# A nanobody against an AsnC/Lrp ligand-binding domain

Target, a Nitrososphaerota AsnC/Lrp ligand-binding domain protein, possibly one domain of it: MQVAYALLTVEPGHEEETLAELKRIENVKETYRVYGVYDIVVRIEAENHEKLRAIISKIRHIQRIRSTTTLIVWE

Starting nanobody: DVQLVESGGGLVQAGGSLGLSCAASGTDISRGFVGWYRQAPGKQREMVATSLSEGVSVYADSAKGRFTISRDNAKNTVYLQMNSLKPEDTAVYYCNYQLLRPGGPPKVYWGQGTQVTVSS

Backbone model:
Amino acid sequence: MQVAYALLTVEPGHEEETLAELKRIENVKETYRVYGVYDIVVRIEAENHEKLRAIISKIRHIQRIRSTTTLIVWE
Amino acid sequence: DVQLVESGGGLVQAGGSLGLSCAASGTDISRGFVGWYRQAPGKQREMVATSLSEGVSVYADSAKGRFTISRDNAKNTVYLQMNSLKPEDTAVYYCNYQLLRPGGPPKVYWGQGTQVTVSS
């Protein structure tokens, strides 16, 4: 099991729409609106690093996301 | 009825070190993000470091390599170790807790702040 956090910035006013899209992605376990430099934090759990990278790629292609920073959590 | 109480601030010479702690009550910090922000006179409050969970943290560029945030969920406490301090680190340091909610913006709580002064 591989865990990562994706820290996202989103076009202003599109946070809830983006949250809804994120919740539909398999292996996205938690989504939160946050205070500070980022708008949304996502927790991802995947079987392995290959699947983890694929999920991150799906997230990066969501239209209203302006930036993605990924923090990988090692066992 | 959430309270955050910072301690550890003070006067230190440039190049020195200082450890801050923040004790939380009225909440369980494992339910959210905890961190440190600072505000120098005439400047906007800025993030220094945020702990997302044990072992997972985000730092401002100005803090990377010099500061280390850690949390102890069992003690409901977050720490900031500051090394190689510079006069520009002089600020009031605030503990920040974000209680995460699935259905909306987080609830954000602040401590009263602790002064850190770095003399040349």

The site spanned the target's β-strands and adjoining loops. Binder CDR2 lay on target Y5, L7, L71 and V73, while CDR1 residue F33 covered target V34 and V41. CDR3 followed target Y32 to Y35, and binder Y37, Q98, V108 and W110 surrounded that last tyrosine.

All structures and binding effects here were computed, so they are plausible guesses, not measurements. Numbering is sequential along each chain. Every swap was made in the nanobody, and each variant was built on and compared with the incumbent, the best design so far.

## CDR3 along target T31 to Y35

P102→M replaced a proline that grazed target K23, T31 and Y32. The result was a predicted loss. Methionine kept only a faint contact with Y32, and the proline may have been useful mainly for shaping the loop.

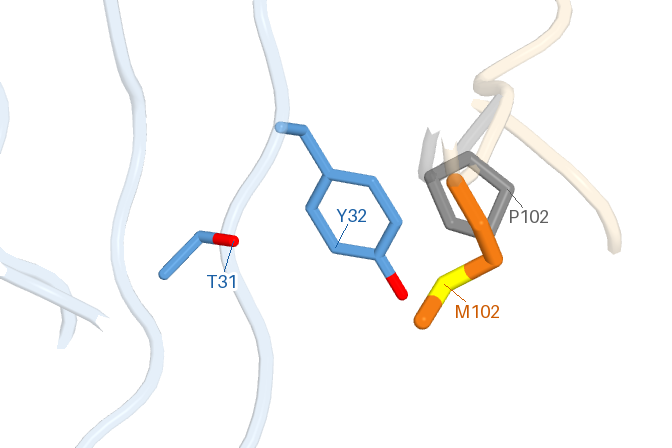
P102→M near target T31 and Y32, with the old side chain gray, the new one orange and target residues blue. In every panel, a dashed line is a polar contact in that particular model; the text follows the consensus of the predictions, so the two can differ.

N96→Y enlarged a residue that just brushed target Y35. The modelled interface was about as good as before, and the incumbent stayed. The tyrosine found no steady partner, although binder Q98 gained contact with target V34, and binder P106 with target Y35.

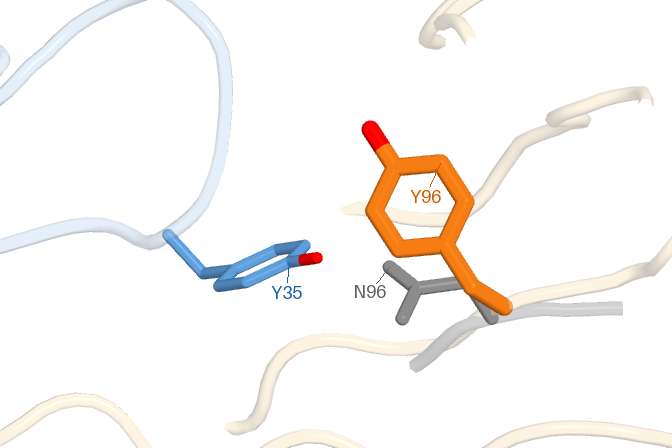
N96→Y beside target Y35.

P102→Y put an aromatic ring in place of the proline skimming target K23, T31 and Y32. This was predicted to destabilize the complex severely. No reliable binding pose emerged, which again suggested that the loop relied on proline's compact, constrained shape.

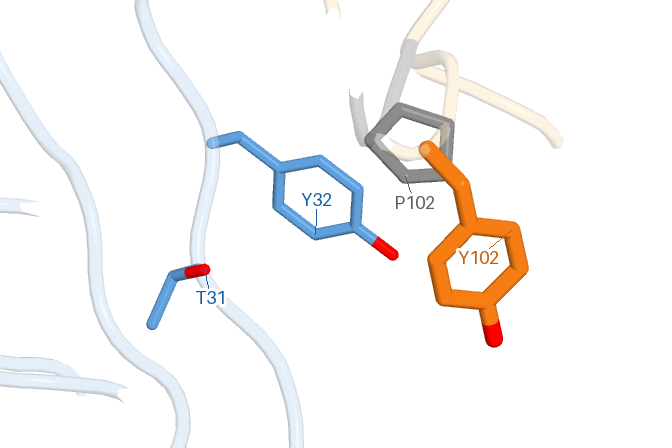
P102→Y overlaid on the incumbent's pose, with target T31 and Y32.

## The hydrophobic contacts

L52→W/V108→T changed a CDR2 leucine resting on target Y5 and a CDR3 valine against target Y35. A large predicted loss followed, and the model could not place the nanobody with confidence. Tryptophan may have crowded the sheet, or threonine made the surroundings of Y35 too polar, but the two effects could not be separated.

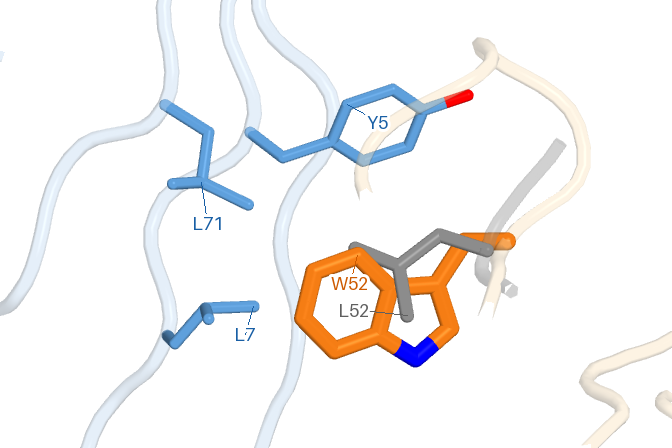
L52→W overlaid on the incumbent's pose, with target Y5, L7 and L71.

V56→N/Q98→G replaced a valine nestled among target Y5, L71 and V73, and a glutamine that lay against target Y35 and hydrogen-bonded to its backbone. The modelled interface deteriorated sharply, leaving no dependable pose. Asparagine suits a hydrophobic patch poorly and glycine has no side chain to make that bond, so either could have been responsible.

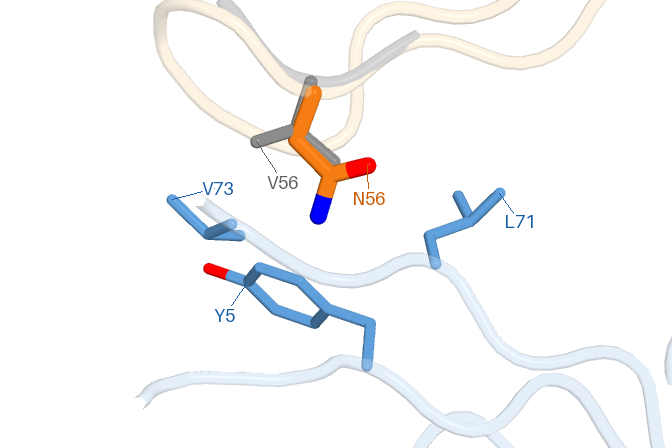
V56→N overlaid on the incumbent's pose, with target Y5, L71 and V73.

V56→L added one carbon to the same valine between target Y5, L71 and V73. It was predicted to destabilize the complex. Leucine kept Y5 and L71 but lost V73, suggesting that shape mattered here as well as hydrophobicity.

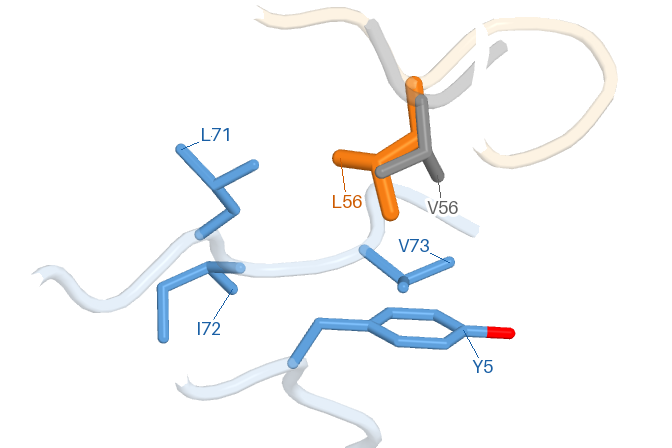
V56→L with target Y5, L71, I72 and V73.

F33→N exchanged the CDR1 ring covering target V34 and V41 for a small amide. The predicted loss was large, and the binding pose became uncertain. Two valines offer a polar side chain little, so the ring was probably a hydrophobic anchor.

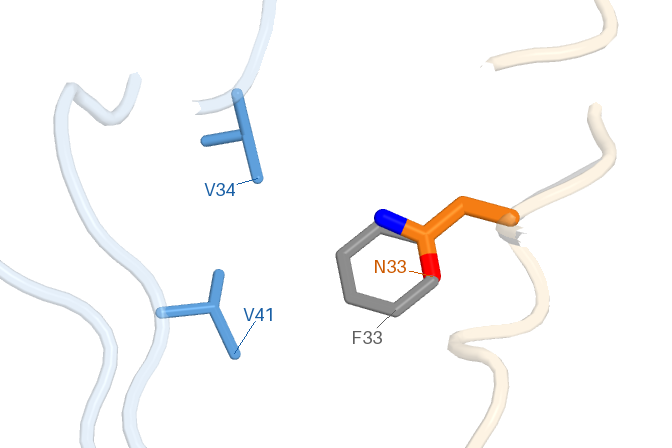
F33→N overlaid on the incumbent's pose, with target V34 and V41.

## CDR3 beside target R33

P106→A replaced a proline lying against target R33 and V34. The modelled interface improved, and this variant became the incumbent. A106 formed a backbone-to-backbone hydrogen bond with target R33. Proline lacks a backbone NH, so alanine plausibly let the loop pair with the target's strand.

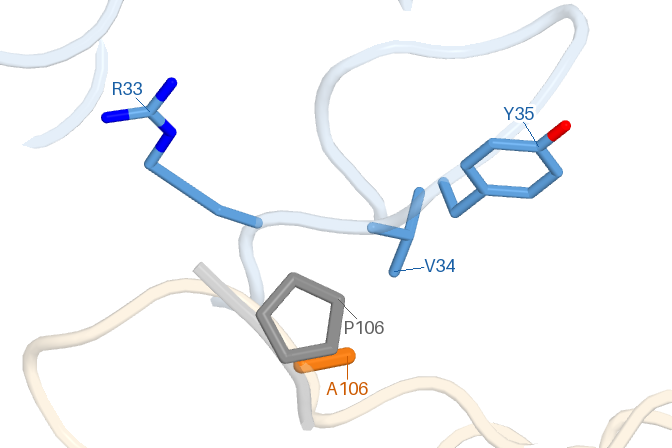
P106→A with target R33, V34 and Y35.

## CDR2 around target Y5

S53→Y enlarged a serine in marginal contact with target Y5. It gave a predicted loss and was dropped. The ring reached target V73, but its bulk apparently suited this spot poorly despite the added contact.

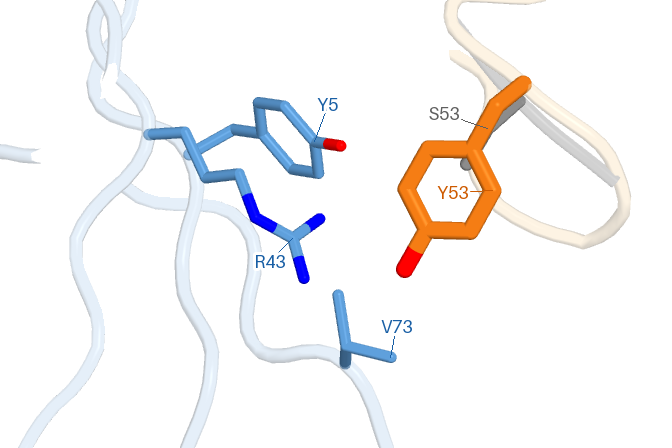
S53→Y with target Y5, R43 and V73.

L52→V/S57→E shortened the leucine on target Y5 and put a charge on a serine that grazed target L71. The modelled interface deteriorated. V52 still met Y5 and E57 still only grazed L71, so the contacts did not explain the decline or show which swap caused it.

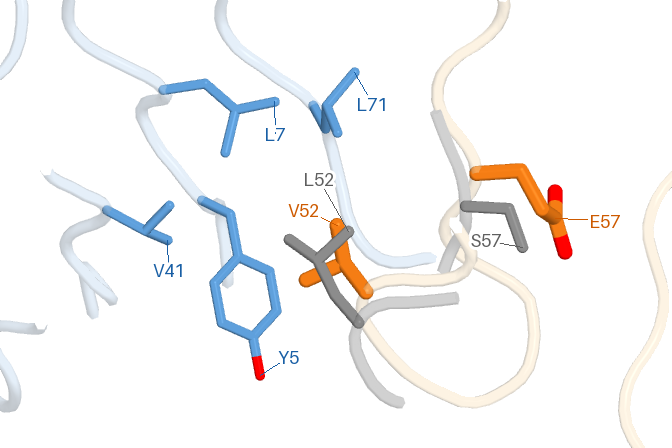
L52→V/S57→E with target Y5, L7, V41 and L71.

V56→M lengthened the valine, which in this incumbent sat against target Y5 and V73. The complex was predicted to be much less stable. Methionine reached Y5, L71 and V73, but binder L52 lost target Y5 and binder V58 lost target L7. The longer chain probably displaced its neighbours, and like leucine it seemed a poorer fit than compact valine.

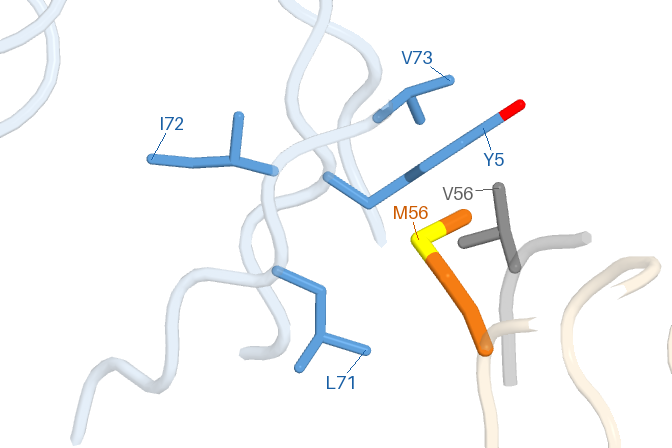
V56→M with target Y5, L71, I72 and V73.

S53→E put an acid in place of the serine at the edge of target Y5. This brought a predicted gain and was carried forward alongside A106. Glutamate lay against Y5, hydrogen-bonded to it and formed a salt bridge with target R43. It likely had both the reach that serine lacked and the charge that tyrosine lacked.

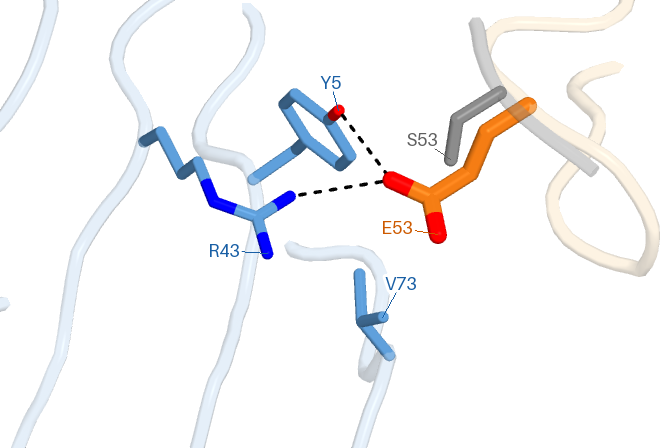
S53→E with target Y5, R43 and V73.

## CDR3 and CDR2 across the site

P105→L replaced a proline that lightly touched target R33. Predicted binding was essentially unchanged, so the proline stayed. Leucine made fuller contact with target R33 and V34, perhaps offset by a more flexible loop.

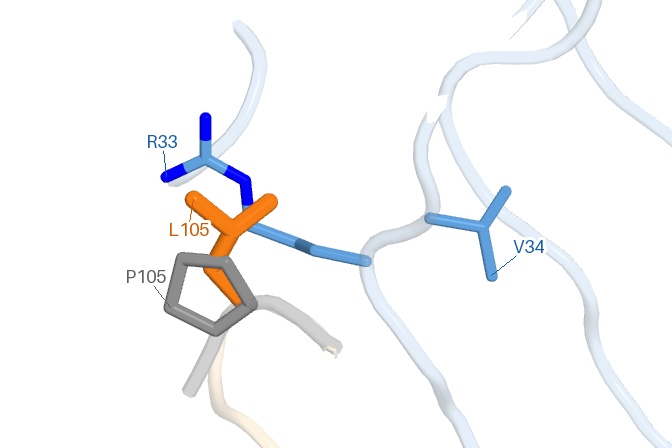
P105→L with target R33 and V34.

E53→Y/L100→F replaced the glutamate bonded to target Y5 and R43, along with the leucine on target Y32. The pair was predicted to destabilize the complex greatly, and no convincing pose remained. Giving up the salt bridge probably contributed, as tyrosine had already fared poorly at 53, but F100 was never tested alone.

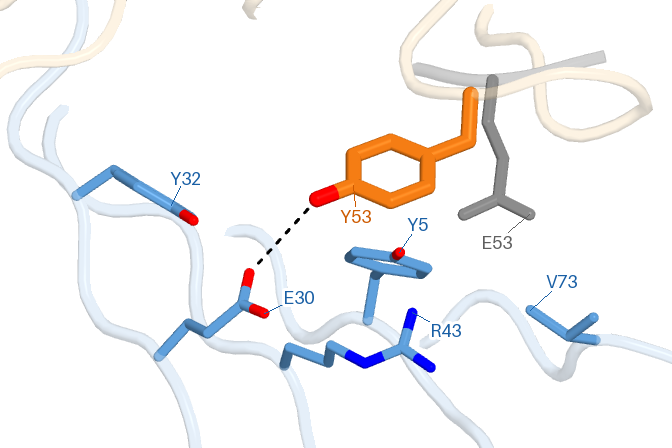
E53→Y with target Y5, E30, Y32, R43 and V73.

V58→W enlarged a valine that now touched target L7 and Y38. The modelled interface deteriorated. Tryptophan kept both contacts and added target V37 and L71, so its bulk may have disturbed the fit more than the extra surface helped.

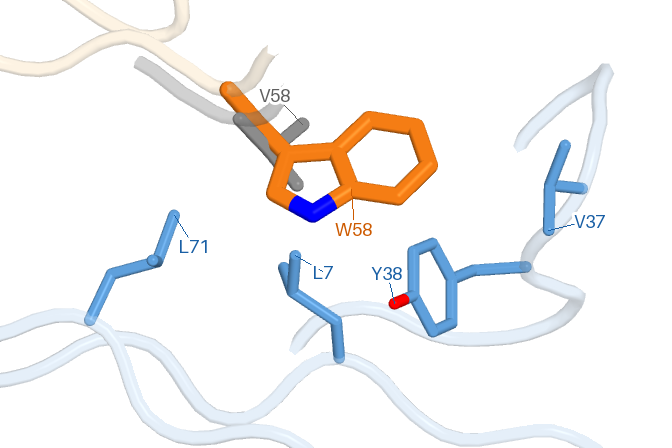
V58→W with target L7, V37, Y38 and L71.

E54→P/G103→R changed one residue in CDR2 and one in CDR3, neither in steady contact with the target. The pair was predicted to stabilize the complex and was kept. Neither new residue made steady contact either, leaving the gain unexplained. Stiffer loops or a more positive charge might have helped, but neither swap was isolated.

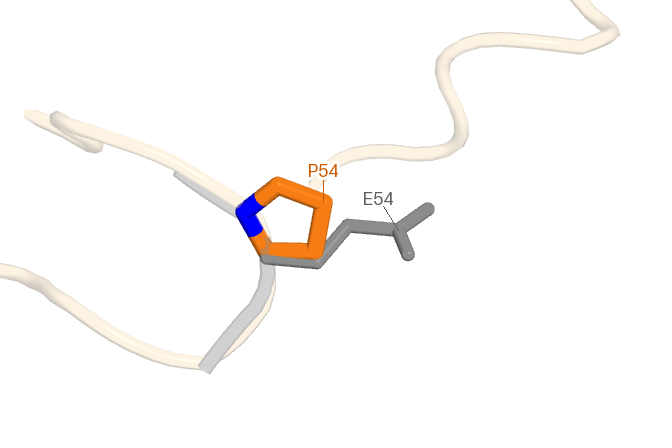
E54→P, with no target residue close enough to be drawn.

## The whole interface

The best design carried S53→E/E54→P/G103→R/P106→A. It showed a large predicted gain over the start, with a confidently modelled interface.

Final nanobody: DVQLVESGGGLVQAGGSLGLSCAASGTDISRGFVGWYRQAPGKQREMVATSLEPGVSVYADSAKGRFTISRDNAKNTVYLQMNSLKPEDTAVYYCNYQLLRPRGPAKVYWGQGTQVTVSS

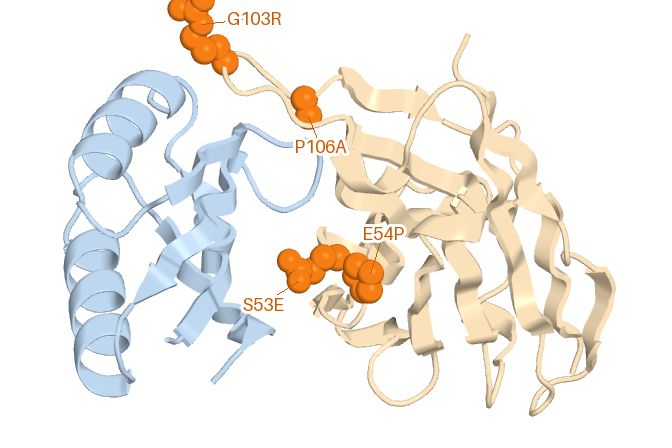
The final complex, with the target pale blue, the nanobody pale orange and side chains that differ from the start as orange spheres.

The predictions favored a close hydrophobic fit on the sheet: binder F33 over target V34 and V41, compact V56 among target Y5, L71 and V73, and V58 on target L7. Binder L52 on target Y5 and L71, L100 on target Y32, and Q98 and V108 at target Y35 also persisted, though they were only changed in pairs. Binder Y37 and W110 at that tyrosine, and M47 on target V37, went untested.

Two polar interactions accompanied predicted gains: glutamate at binder 53 engaging target Y5 and R43, and alanine at binder 106 pairing with the backbone of target R33. The predictions also favored keeping proline at binder 102 and adding P54 and R103 together. They disfavored a small polar residue at binder 33, longer chains at 56 and large rings at 53 or 58, even where those larger side chains touched more of the target.